# Reshaping a minibinder for a bacterial peptidoglycan binding-like domain

Our target was a bacterial peptidoglycan binding-like domain-containing protein.

Target sequence: MLLSLKQTLNQDSPADPNDVLQVKKALIKTGHYDLPDYGLTPYPDTILFTAIKNFQKDSGLKVNGIICPHGKTIAKLNEELNKENPGVKSPIIRCPQCGGPHGGSKGDLCPDCDAKS

Starting binder sequence: SFANLSYAEKLRRGRRILRRLRRMVRALRRGEPLTRRHERVLRRGERFVPNVRLMPHPSMALSDAHNEAHGLIEKARALAAQ

Co-folded model of the target and the binder:
């Protein structure tokens, strides 16, 4: 998949819904966007900008949460999407009850919450 | 009107709407039917979402609430259509 943005994506200005959706889908594939339980939406959210910053950090780019249509972040993201093994950064699996990290499967309670049931 | 509410008031309204939307989606996932009460919750969410979207500078908290409301409304509609 090749990303093409119509507008700069950042927290401080309106974003094109199709741009947002494309970037969210790309960052899911690289393992940086933690898909919320309510599903994928075409609008900016905290999860999106956290994912952009984490991708930039992992890629050695300036960590600003901004994707310009012809900038280094989108170029790197397109590079990662064209690899056979795109992004291996697994999302941290969190307990749905307490939000604490654990080594189990998504949706599993952590050992502490499971023991309290 | 929504426009005249403070950011804190807007967020409190959004969080109240989210609690009700979450409860509704859980009920629909269990196979419960869409009720008149659920339709009222949907209408309030459907007004809240564009109100935040049209703000020139929503806080990220409001944007997050608006995203969750949007996603929950879509999930509720999809579940009710099954």
């Amino acid at each position: 998949m090749l990303l093409s943005l119509k507008q700069t994506l950042n927290q401080d200005s309106p974003a094109d819904p199709n741009d947002v959706l494309q970037v969210k889908k790309a960052l899911i594939k690289t393992g940086h966007y933690d898909l919320p339980d309510y599903g994928l939406t075409p609008y900016p959210d905290t999860i999106l900008f956290t994912a952009i910053k984490n991708f930039q950090k992992d890629s050695g780019l300036k960590v600003n949460g901004i994707i310009c249509p012809h900038g280094k972040t989108i170029a790197k993201l397109n590079e990662e999407l064209n690899k056979e093994n795109p992004g291996v950064k697994s999302p941290i699996i969190r307990c749905p009850q307490c939000g604490g990290p654990h080594g189990g499967s998504k949706g599993d309670l952590c050992p502490d919450c499971d023991a309290k049931s | 009107s929504f426009a005249n509410l403070s950011y804190a008031e807007k967020l409190r309204r959004g969080r109240r709407i989210l609690r009700r939307l979450r409860r509704m989606v859980r009920a629909l996932r269990r196979g419960e039917p869409l009720t008149r009460r659920h339709e009222r919750v949907l209408r309030r969410g459907e007004r809240f979402v564009p109100n935040v979207r049209l703000m020139p500078h929503p806080s990220m908290a409001l944007s997050d609430a608006h995203n969750e409301a949007h996603g929950l409304i879509e999930k509720a509609r999809a579940l009710a259509a099954q």

Every structure and every effect on binding that follows was computed, not measured.

## L72I

We began in the binder's third helix, where L72 rested against the target's Y38, and swapped it for isoleucine. Predicted affinity stayed about the same. I72 only grazed the tyrosine, suggesting that close packing here mattered little. The starting design remained our template, the best design so far.

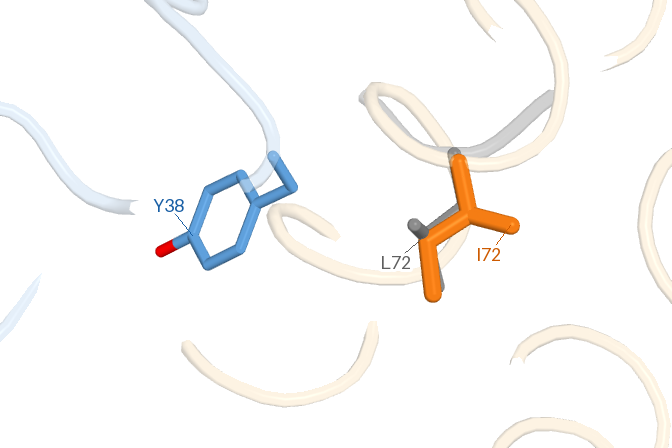
L72I beside target Y38, with the old side chain in gray, the new one in orange and the target residue in blue. Only one of the repeated predictions is pictured each time, with dashes for its possible hydrogen bonds; some don't hold up in repeat predictions, and the text doesn't count them.

## R29H

In the binder's first helix, R29 formed a salt bridge with target D37. With histidine in its place, the modelled interaction was essentially unchanged. H29 made no lasting contact, so the bridge was probably dispensable. The template kept its arginine.

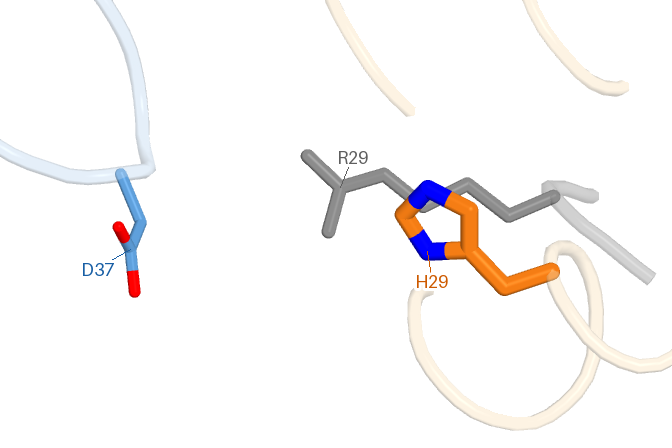
R29H and target D37.

## D64T

Binder D64, in the third helix, sat against target T46 and hydrogen-bonded to both its side chain and its backbone. Threonine here made the modelled interaction far weaker. The variant could not be placed reliably on the target. A carboxylate can accept hydrogen bonds through both oxygens, an arrangement that threonine's hydroxyl presumably could not reproduce.

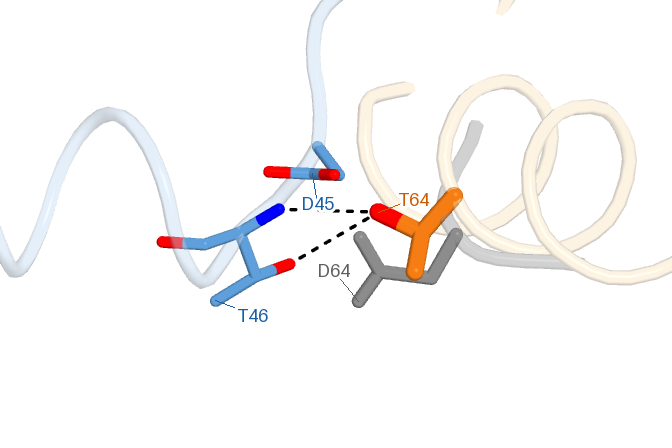
D64T with target D45 and T46.

## E68D

One turn along, binder E68 lay against target Y38, and this change shortened it by a carbon. Predicted affinity was much lower, and no dependable bound arrangement emerged. Since the charge was preserved, the likely loss was glutamate's reach along the ring.

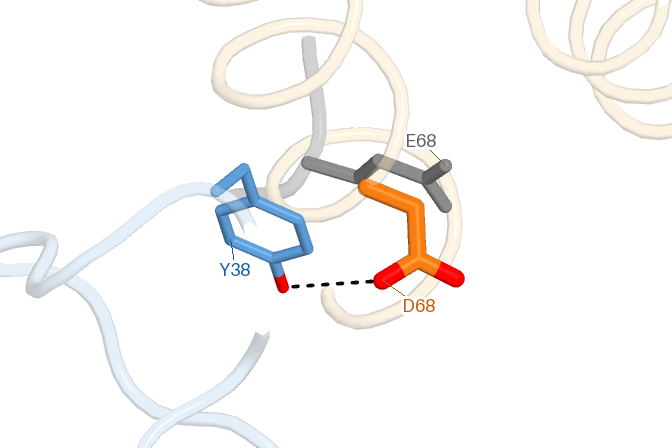
E68D next to target Y38.

## G14A/E68V

This variant combined alanine at the binder's G14, a first-helix position with no regular target contact, and valine in place of the E68 that leaned on Y38. The modelled interaction got weaker. A14 stayed clear of the target, and V68 still met Y38, but binder L72 lost its contact with that ring. A short, branched residue may have seated the tyrosine differently, although the two changes could not be separated.

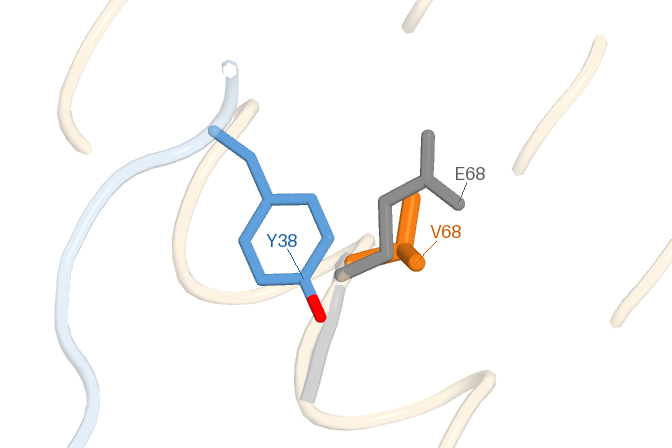
E68V beside target Y38.

## S63D

Binder S63, in the third helix, only brushed target P44. Replacing it with aspartate lowered predicted affinity. D63 brushed the proline just as lightly, so the contacts offered no explanation. One possibility was an unwelcome negative charge near the target's D45.

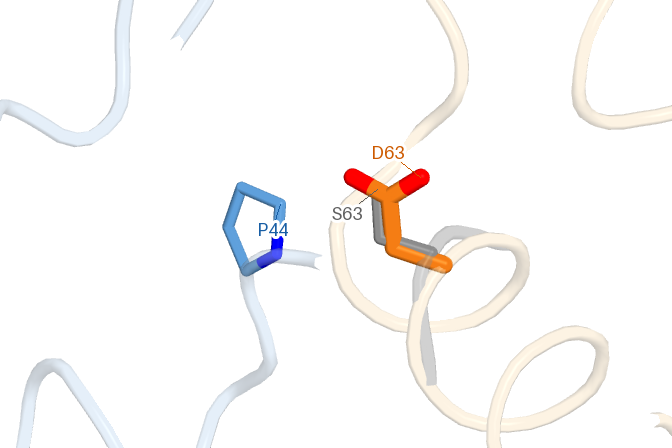
S63D near target P44.

## Y7H

Next, histidine replaced Y7, a residue in the binder's first helix with no persistent target contact. The modelled interaction got stronger. H7 made no such contact either, leaving the gain unexplained by the interface. This variant became the template.

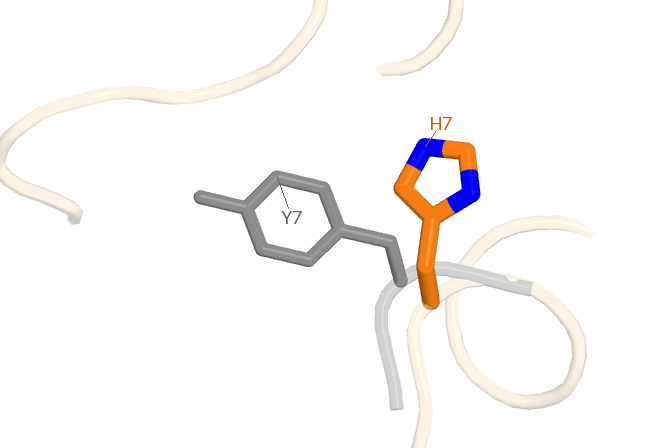
Y7H, with no target residue near enough to be drawn.

## E68L/L72P

Binder E68 and L72 both lay against target Y38, and here they became leucine and proline. Predicted affinity fell sharply, and the variant found no convincing position on the target. Proline lacks the backbone NH that a helix needs and may have distorted this one, but the loss of glutamate could also have contributed.

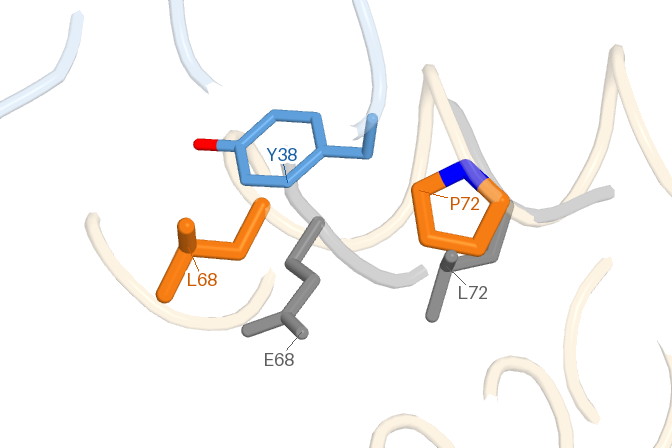
E68L/L72P with target Y38, the variant overlaid on the earlier design's pose.

## S63K

We returned to binder S63 and its glancing contact with target P44, this time with lysine. Predicted affinity was higher. K63 formed a hydrogen bond to the backbone of target Q11. A long side chain ending in a donor could apparently reach a partner that serine and aspartate could not, and its positive charge may have helped. K63 joined H7 in the template.

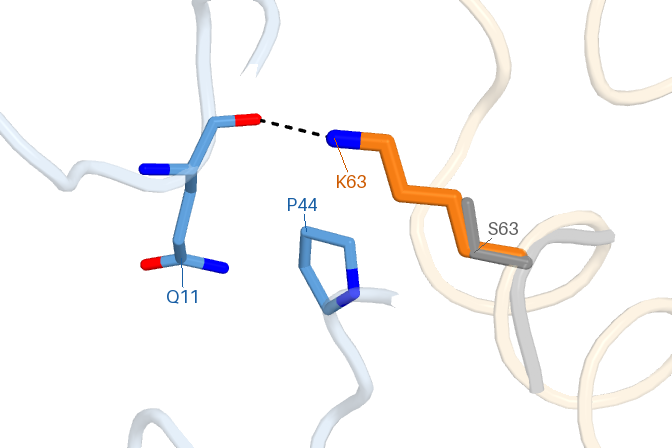
S63K with target Q11 and P44.

## P56S/N67T

Serine replaced P56, in a binder loop with no regular target contact, and threonine replaced N67 in the third helix. That asparagine had hydrogen-bonded to target T41 and the backbone of P44 while resting against Y43 and D45. Together, the changes strengthened the modelled interaction.

S56 stayed off the target. T67 kept the bond to T41 and the contact with D45, gave up those with P44 and Y43, and now met Y38. Elsewhere in the binder, R29 gained a hydrogen bond to the backbone of target D37, R53 lost its hydrogen bond to Y43, and M60 came away from T46. Threonine's methyl group may have suited Y38, or the freer loop may have let the helix settle. Neither change could claim the credit alone, and both entered the template.

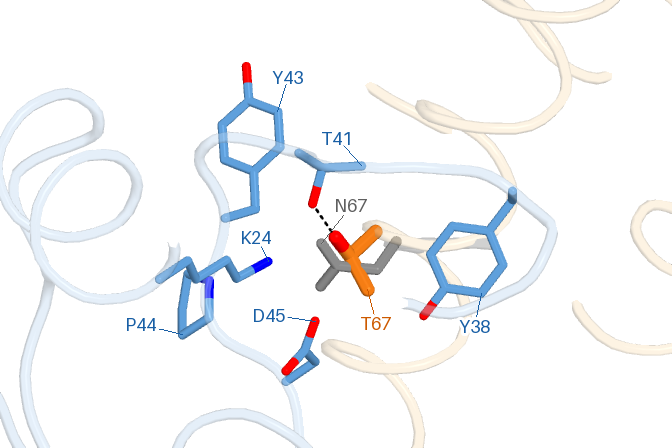
N67T among target K24, Y38, T41, Y43, P44 and D45.

## T67A

What about alanine at that same binder position, where T67 touched target Y38 and D45 and bonded to T41? Predicted affinity hardly moved. A67 made only faint contact with Y38, T41, Y43, P44 and D45, which suggested that fitting the space mattered more than the hydrogen bond. We stayed with threonine.

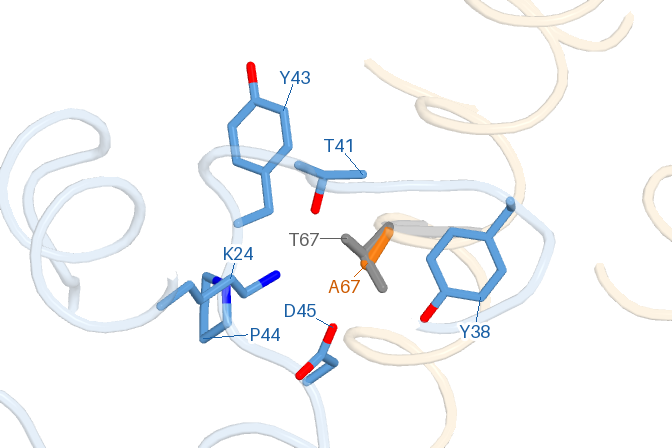
T67A surrounded by target K24, Y38, T41, Y43, P44 and D45.

## T67K

Lysine then took the place of binder T67, amid target Y38, T41 and D45. The modelled interaction became much weaker, with no reliable bound structure. Asparagine, threonine and alanine had all been accommodated, so lysine was probably too long. Its charge may also have been repelled by the nearby target K24.

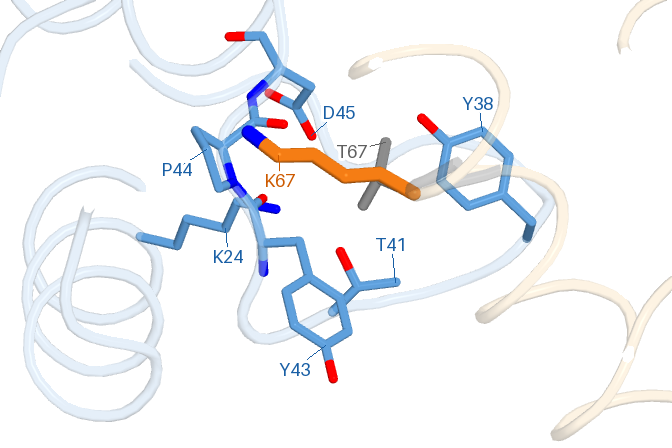
T67K overlaid on the earlier design's pose, with target K24, Y38, T41, Y43, P44 and D45.

## G71M

Binder G71, a turn further along the third helix, just skimmed target Y38 and T41. Methionine there brought a large drop in predicted affinity. The variant could not be positioned with confidence. Glycine's sparse contacts may have reflected a lack of room, with the target lying close to the helix backbone.

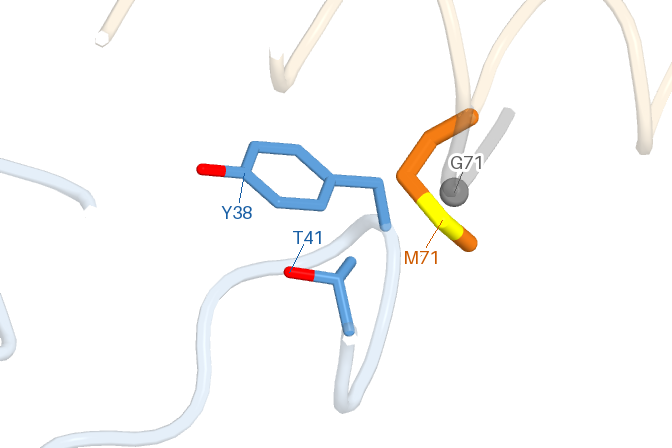
G71M beside target Y38 and T41.

## H66R/G71A

Here arginine replaced binder H66, which lay against target Y43 from the third helix, and alanine replaced G71 beside Y38 and T41. Predicted affinity was far lower, and again no trustworthy complex emerged. Losing the histidine ring, crowding position 71, or both could have been responsible.

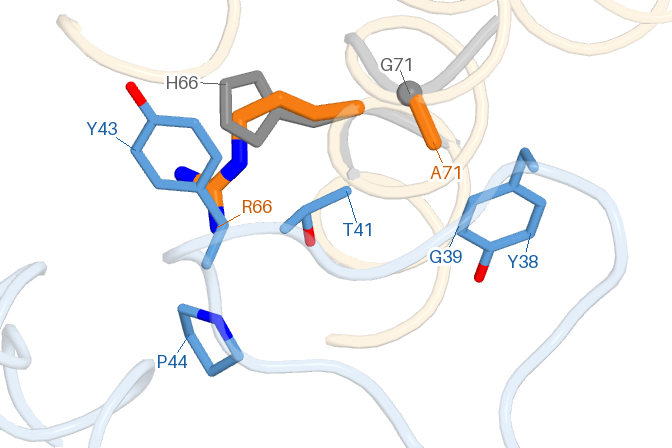
H66R/G71A overlaid on the earlier design's pose, with target Y38, G39, T41, Y43 and P44.

## E68D in the updated template

Binder E68 still rested on target Y38, and aspartate was tried again, now alongside H7, S56, K63 and T67. The modelled interaction got weaker, though less drastically than before. D68 touched Y38 and even hydrogen-bonded to it, and binder R29 gained a salt bridge with D37. But binder T67 lost its contact with Y38 and its hydrogen bond to T41, settling against T41 and Y43 instead. The shorter side chain seemed to shift the fit in a way that the new polar contacts did not repay.

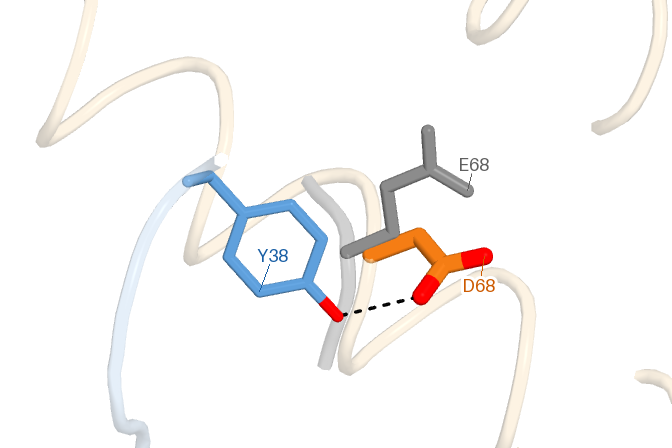
E68D with target Y38.

## G71A

This variant added just a methyl group to binder G71, next to target Y38 and T41. Predicted affinity was much lower. A71 pressed against Y38, while binder R29 lost its hydrogen bond to the D37 backbone, R53 left Y43, and H70 left T41. Even a methyl apparently wedged the surfaces apart. That could have accounted for the H66R/G71A result, leaving the effect of H66R unknown.

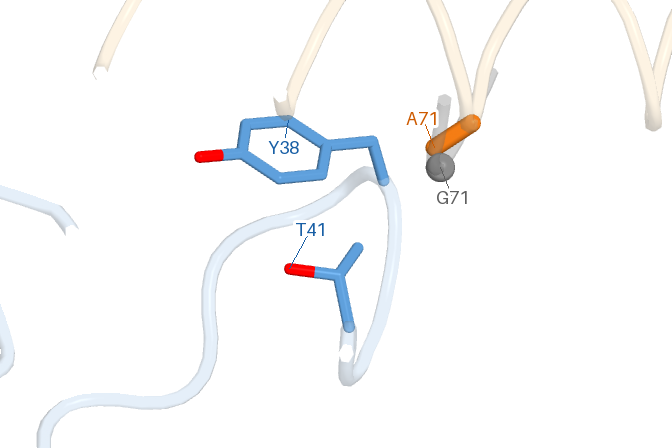
G71A next to target Y38 and T41.

## The resulting design

The best design carried Y7H/P56S/S63K/N67T. Its predicted affinity was far higher than the starting binder's, and its interface was modelled with confidence.

Final binder sequence: SFANLSHAEKLRRGRRILRRLRRMVRALRRGEPLTRRHERVLRRGERFVPNVRLMSHPSMALKDAHTEAHGLIEKARALAAQ

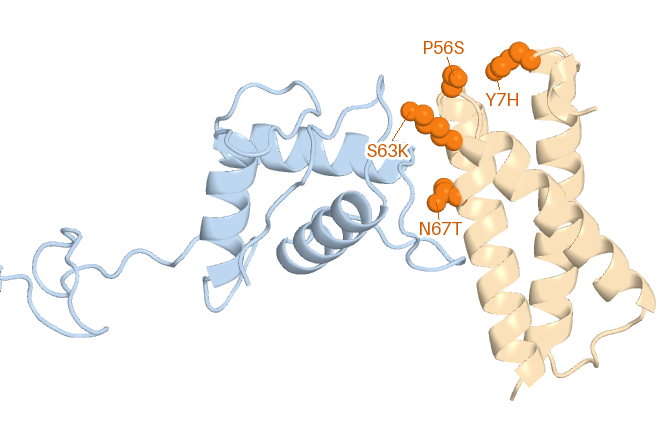
The whole final complex, with the target in pale blue, the binder in pale orange and the side chains that differed from the start as orange spheres.

## What this target wants from a binder

The predictions favored a third helix fitted closely against the target's stretch from Y38 to T46. On the binder, that meant aspartate at 64 to hydrogen-bond with T46, glutamate at 68 to reach along Y38, and glycine at 71 to leave room. Position 67 suited a small residue such as threonine or alanine, and position 63 suited lysine, which reached the backbone of target Q11.

Binder M60 lay against target Q11, D45 and F49, R53, H66 and H70 against Y43, and K75 against Y38, but none was tested alone. Positions 29 and 72 tolerated histidine and isoleucine, respectively, while the benefit of H7 went unexplained.

The predictions argued against aspartate at 63 or 68, threonine at 64, lysine at 67 and even a methyl group at 71. Proline at 72 was also suspect, though it was only tried with another change.